Researcher: The target is a response regulator transcription factor from Burkholderia, possibly a single domain: MRKFKINVAFVNDRPLTCAGMQYIAHDNNVIELVGSYKTTDELVRELSGIQCDVAVIDYSVRGHTSHDGLTLMGYLRRAYPQLRVVILLAHENPLLIRSILRGGVTSIISKFDDLGHIVSAIHVCHSGGSYLSPVIKRVIDTGDESRETTVYQLTGRETEVLRLFFSGMTISQIAAKLHKGKQTISAQKMNAMKKLGLKNDIELIRYLQHMDLMD

The starting minibinder is: DDDEEAEEKKAESFLSPEDRKIFRPILAIARKRLKKRLKKEGITDAAEIFKAFKALIAKVLFFAD

Structure prediction before any mutation:
Amino acid sequence: MRKFKINVAFVNDRPLTCAGMQYIAHDNNVIELVGSYKTTDELVRELSGIQCDVAVIDYSVRGHTSHDGLTLMGYLRRAYPQLRVVILLAHENPLLIRSILRGGVTSIISKFDDLGHIVSAIHVCHSGGSYLSPVIKRVIDTGDESRETTVYQLTGRETEVLRLFFSGMTISQIAAKLHKGKQTISAQKMNAMKKLGLKNDIELIRYLQHMDLMD
Amino acid sequence: DDDEEAEEKKAESFLSPEDRKIFRPILAIARKRLKKRLKKEGITDAAEIFKAFKALIAKVLFFAD
Repeated sequence: MRKFKINVAFVNDRPLTCAGMQYIAHDNNVIELVGSYKTTDELVRELSGIQCDVAVIDYSVRGHTSHDGLTLMGYLRRAYPQLRVVILLAHENPLLIRSILRGGVTSIISKFDDLGHIVSAIHVCHSGGSYLSPVIKRVIDTGDESRETTVYQLTGRETEVLRLFFSGMTISQIAAKLHKGKQTISAQKMNAMKKLGLKNDIELIRYLQHMDLMD
Repeated sequence: DDDEEAEEKKAESFLSPEDRKIFRPILAIARKRLKKRLKKEGITDAAEIFKAFKALIAKVLFFAD
């Protein structure tokens, strides 16, 4: 008996958003929601025991181990090469979007686009294609500021701190070189990482390796 | 109406009682705005209106927080 179903796992830590995905899947004859996970750690633990074709992952969801953000995408590509990934973003950060794409993810949906795009992305991604929702396409094409009120640009000092960090300097060495306190340098690095949507130093190193933004 | 009320209850079946308290007032505000927009656009077809309401429910769930 052939009944076409796409097995989907959803990762989101917000109860209403999880209910939203359940609501969308309920009346869709093609989508089978095989797992809904509040942390990326839960997804990683459960993947070996389920049949999953597509993972729809809210980028903001954290894990208590090192498997979240860009690190998770690298892990999933190596451990589950047949798994297709769709990333949900609540922000319009072009640097982050380009980092996600360079990491091998081909499908990104903005939460600010019509939610029918989630269903479309699942279908396209399952078939081996790529899908970028309209807000994501516009952000990549223009490279302009986010539609939010916040400007996602690094300050000159933040850029300098990241450049020195990438060259191999510790926080203490950077602090000494720039004649600043270690707390000041740590705060500048953390602020830069927050602006870039990066959660740890491993993600930051991978981002900097892929980006030519260290002037 | 009755179809929209049934659809709202279907959406609520995926929510805890606590989360329903967050969902209901937000949906009520969004529903008033949707009705105003559909009237302004001249949309009167019942099936089209219901489809728009279902899309609104999904949107409210995704953006309530």

Modeller: All structures and binding effects here are computed predictions, not measurements.

Researcher: The first trial makes binder edits E4D, R31K and A58H. Only A58, in helix 3, has steady contacts, with target Y23 and I24. Would this likely compromise the hold?

Modeller: Yes, severely; no reliable complex is predicted. Histidine may be too bulky or polar for that spot, though the edits are not separated.

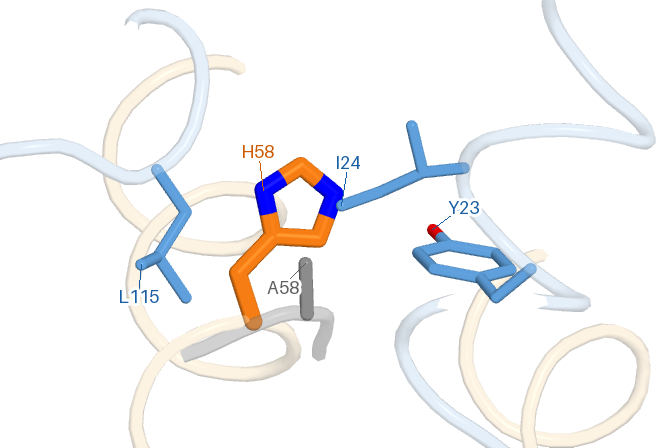
A58H beside target Y23, I24 and L115, with the old side chain gray, the new orange and the target's residues blue. Each close-up shows one of several predicted models, with close polar atoms joined by dashes; a bond that most other predictions lack is treated as absent in the text.

Researcher: Next come A11Q, L15R and I57A. Binder A11 and I57 touch target Y23; loop residue L15 touches target L16 and A19. True or false: predicted binding changes very little.

Modeller: False; it deteriorates sharply, with no dependable pose. Each edit plausibly erodes hydrophobic contact.

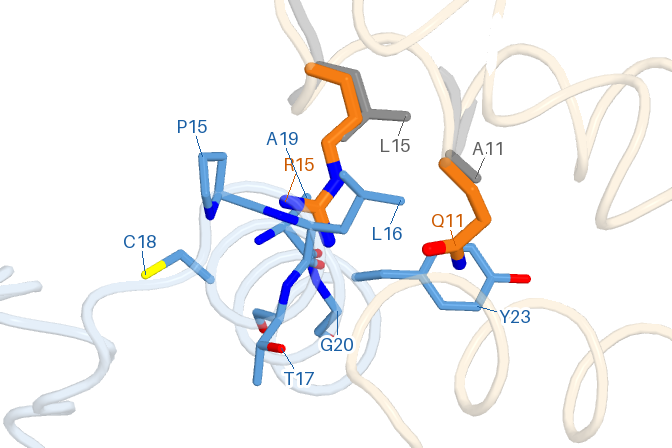
L15R and A11Q, overlaid on the earlier pose, near target L16, A19 and Y23.

Researcher: Take A11V, facing target Y23 from helix 1, and D19E, facing target L16 from helix 2. True or false: the modelled variant binds less tightly.

Modeller: False; binding is roughly equal, so the starting design stays. Both keep their partners while nearby contacts shift, suggesting room for slightly larger side chains.

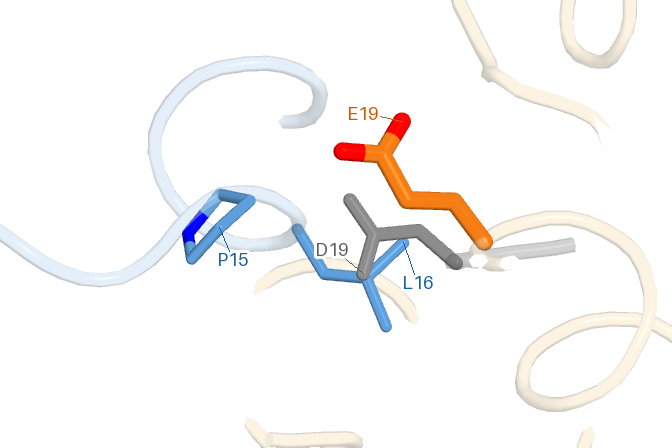
D19E beside target P15 and L16.

Researcher: Would D19K, beside target L16, with A58G, against target Y23 and I24, likely loosen the hold?

Modeller: Yes, greatly; the predicted placement becomes uncertain. Glycine removes packing and can destabilize helices, but the charge reversal could also matter.

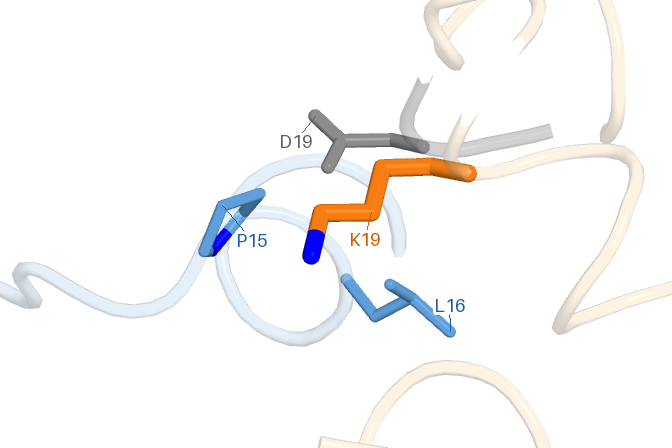
D19K beside target P15 and L16.

Researcher: D19I alters that same contact, and K54F removes helix 3's salt bridge to target D27. True or false: computed binding hardly changes.

Modeller: False; it worsens greatly, without a credible pose. Losing the charge pair is one possible cause.

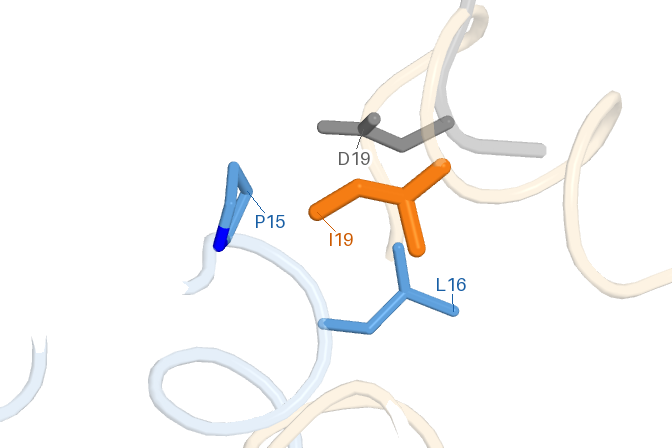
D19I, overlaid on the earlier pose, near target P15 and L16.

Researcher: Now F14Y and F63H. Binder F14, in helix 1, meets target A19, Q22, Y23 and H26; F63, in helix 3, meets target K111 and F112. True or false: predicted binding weakens.

Modeller: False; it tightens, making this the best design so far. Binder Y14 keeps those contacts, while H63 gives up target F112 but hydrogen-bonds to target K111's backbone. That bond, impossible for phenylalanine's side chain, may explain the gain.

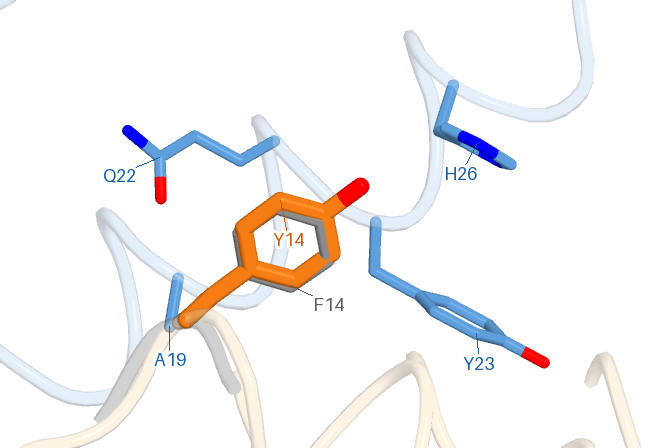
F14Y among target A19, Q22, Y23 and H26.

Researcher: Y14K replaces that ring, and D65N changes the binder's last residue, which hydrogen-bonds to target R14, L16 and T17. Would the hold likely suffer?

Modeller: Yes, considerably, in the model. Binder K14 only grazes target Q22, and N65 has no lasting contact. Losing the broad ring and the acid near an arginine could both hurt.

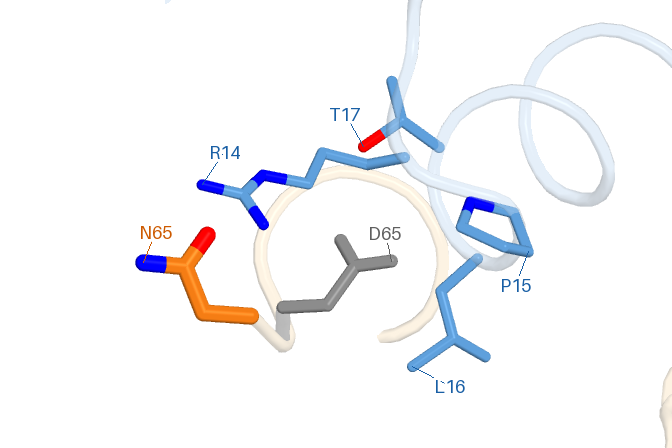
D65N near target R14, P15, L16 and T17.

Researcher: Consider A55K and A58V in helix 3. Binder A55 has no steady partner; A58 touches target Y23 and I24. True or false: predicted binding barely moves.

Modeller: False; it improves, and both edits carry forward. Binder V58 additionally reaches target L115, and K55 brushes target D114, although binder L61 and F62 lose some contacts. Valine probably fills a hydrophobic space that alanine underfills and histidine suits poorly.

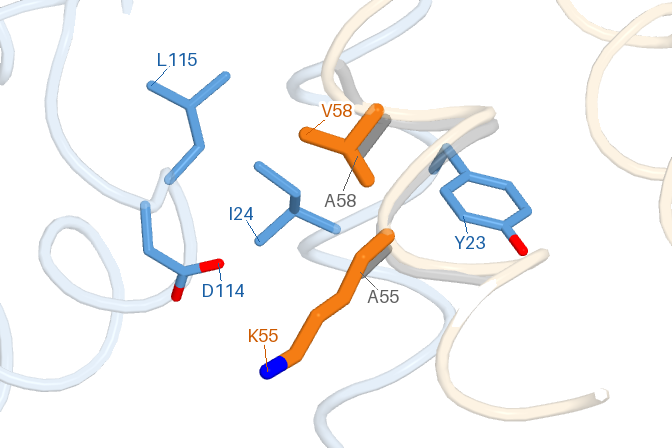
A58V and A55K near target Y23, I24, D114 and L115.

Researcher: K10I changes a helix 1 residue touching target H26, and R20Q a helix 2 residue without steady target contact. True or false: modelled binding is weaker.

Modeller: True, much weaker, with no trustworthy pose. The contacts don't explain why.

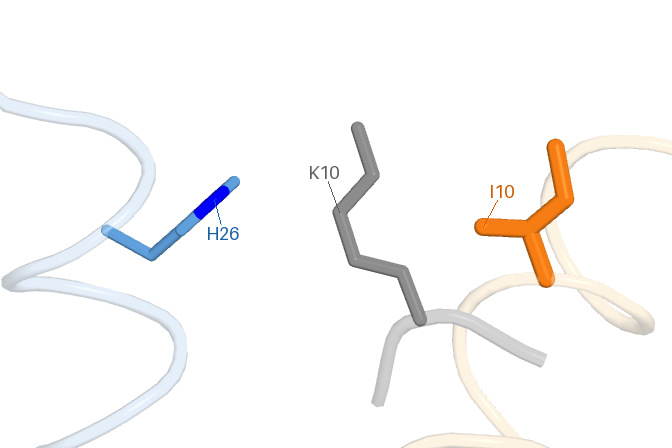
K10I, overlaid on the earlier pose, beside target H26.

Researcher: Next are Y14V, K59W and L61E. Binder Y14 covers the patch around target Y23. In helix 3, K59 skims target L115, while L61 contacts target L16, A19 and G20 and shares a backbone hydrogen bond with target T17. Would the hold likely weaken?

Modeller: Yes, drastically; no convincing complex is predicted. Burying glutamate against nonpolar residues could be costly, as could either other edit.

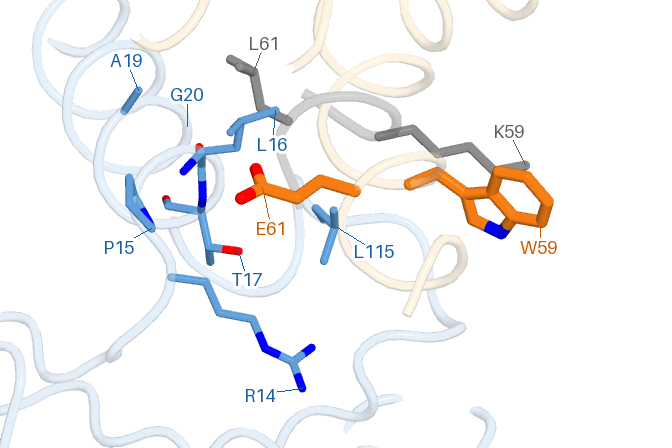
L61E and K59W, overlaid on the earlier pose, near target L16, T17, A19, G20 and L115.

Researcher: D19F and L61P both change residues touching target L16. True or false: computed binding stays similar.

Modeller: False; it falls steeply, and the pose is unresolved. Proline lacks a backbone NH and distorts helices, potentially disrupting the bond to target T17, though D19F may contribute.

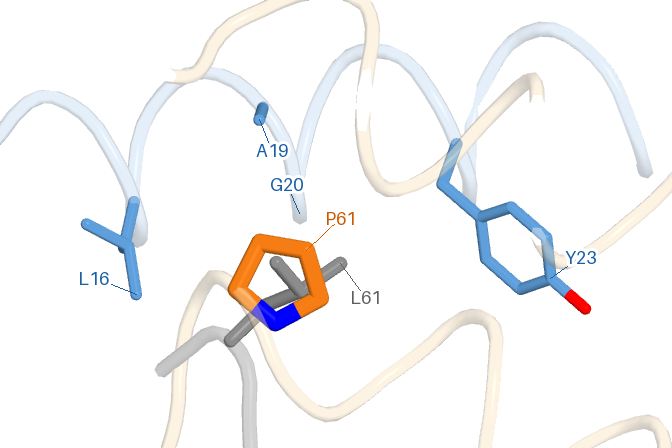
L61P, overlaid on the earlier pose, near target L16, A19, G20 and Y23.

Researcher: Y14F removes the hydroxyl from the ring beside target Y23, and K55P replaces the lysine brushing target D114. True or false: predicted binding drops.

Modeller: False; it is about equal, and neither edit is kept. Binder F14 retains the ring's contacts, while P55 has no steady ones. Both hydroxyl and lysine appear dispensable, pointing toward H63 and V58 for the earlier gains.

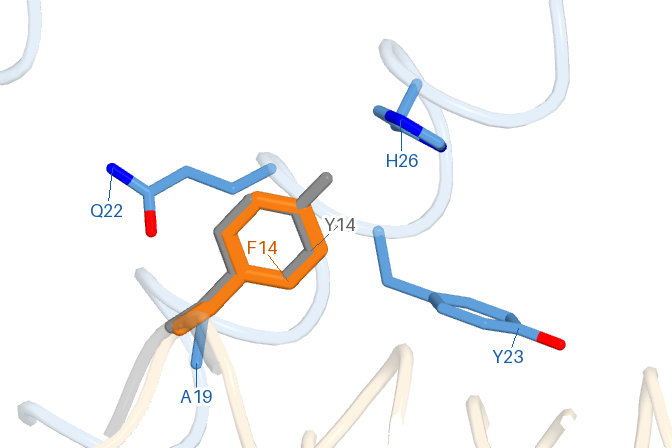
Y14F among target A19, Q22, Y23 and H26.

Researcher: Y14M, L15F and L61K all change residues lying against target A19. Would they likely compromise the hold?

Modeller: Yes, badly; the model finds no reliable arrangement. Ring loss, crowding or a buried charge could each spoil this patch.

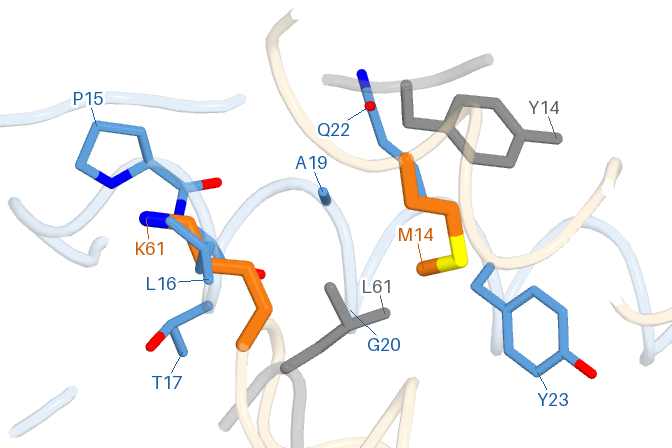
L61K and Y14M, overlaid on the earlier pose, near target L16, A19, G20, Q22 and Y23.

Researcher: Now I22M, K54E and K59I. Binder I22, in helix 2, touches target L16, K54 pairs with target D27, and K59 skims target L115. True or false: expected binding changes little.

Modeller: False; it deteriorates greatly, leaving the pose uncertain. Binder E54 would face another acid, so repulsion is a reasonable suspect.

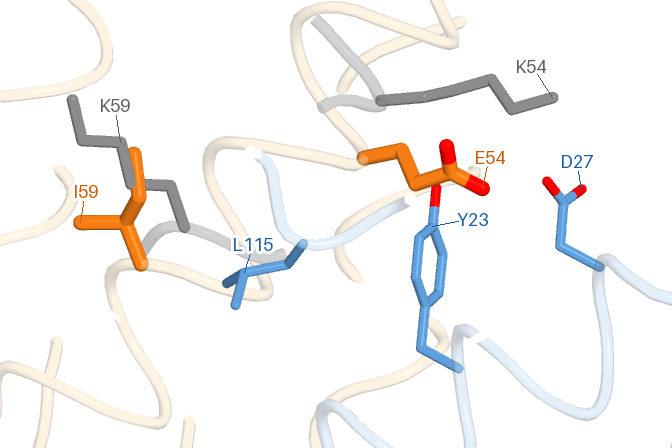
K59I and K54E, overlaid on the earlier pose, near target Y23, D27 and L115.

Researcher: D19E returns beside target L16, with L61I at the contact spanning target L16 to G20. True or false: the modelled variant binds less tightly.

Modeller: True, far less, without a dependable pose. D19E was tolerated in an earlier background, so suspicion falls on isoleucine, whose branch near the backbone may fit poorly.

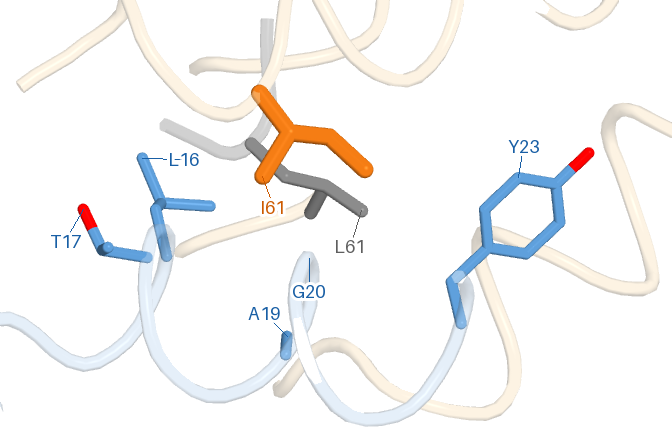
L61I near target L16, T17, A19, G20 and Y23.

Researcher: K10I, beside target H26, now accompanies P17K in helix 2 and A46K in helix 3, both without steady target contacts. Would the hold likely suffer?

Modeller: Unlikely; it is predicted to tighten, and all three edits are kept. Binder I10 touches target Y23 as well as H26, perhaps extending hydrophobic packing, while neither new lysine engages the target. K10I's earlier setback may therefore reflect R20Q, or the lysines may help indirectly.

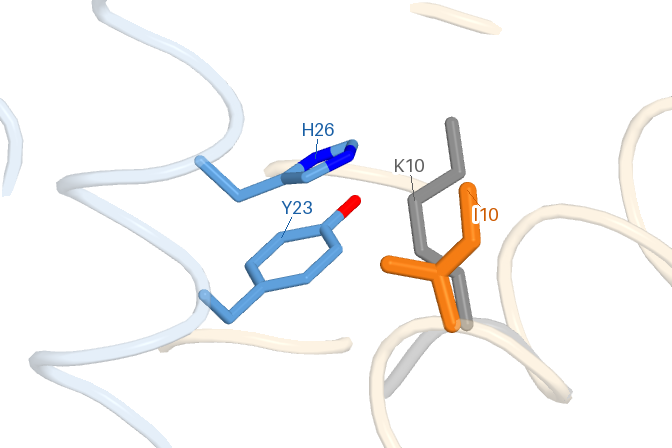
K10I beside target Y23 and H26.

Researcher: Take Y14W and I22Q. Binder Y14 now contacts target A19, Q22 and Y23, and I22 grazes target L16. True or false: predicted binding changes very little.

Modeller: True, so neither edit is kept. Binder W14 also reaches target H26, and Q22 rests against target L16, without evident benefit. Position 14 seems to accept various aromatic rings.

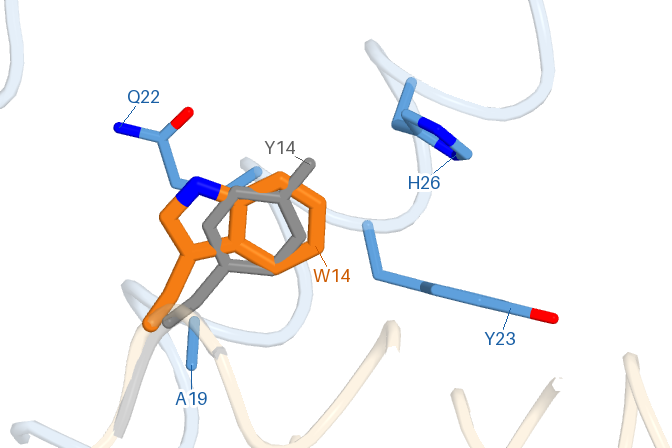
Y14W among target A19, Q22, Y23 and H26.

Researcher: Which design is best overall?

Modeller: The one carrying K10I, F14Y, P17K, A46K, A55K, A58V and F63H, confidently placed and predicted to bind far better than the start: DDDEEAEEKIAESYLSKEDRKIFRPILAIARKRLKKRLKKEGITDKAEIFKAFKKLIVKVLFHAD

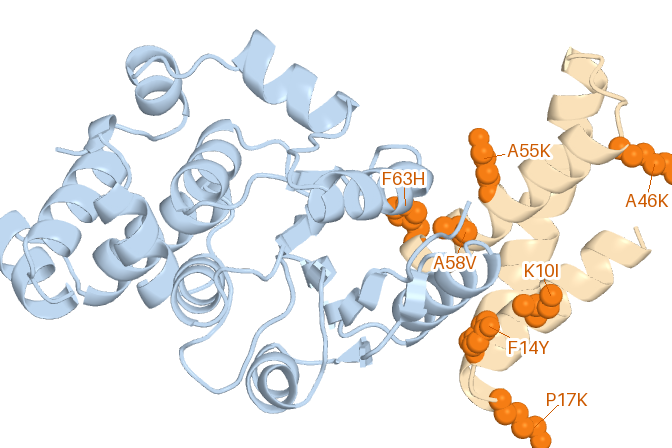
The final complex, target pale blue and binder pale orange, with side chains that differ from the start as orange spheres.

Researcher: What does this target want from a binder?

Modeller: The predictions favor hydrophobic cover for the target helix bearing L16, A19, G20, Y23 and I24. On the binder, that means an aromatic ring at 14, compact valine at 58 and leucine at 61, supported by I10, A11, L15 and I57. Binder F62, never varied, lies among target F10, T17, G20, I24, L115 and I118.

Around that core, they favor binder K54 pairing with target D27, H63 bonding to target K111's backbone, D65 near target R14, and an acid at binder 19.

They disfavor nonaromatic residues at binder 14, glycine or histidine at 58, replacing L61, and losing the positive charge at 54. Since every trial combines edits, these preferences remain inferences.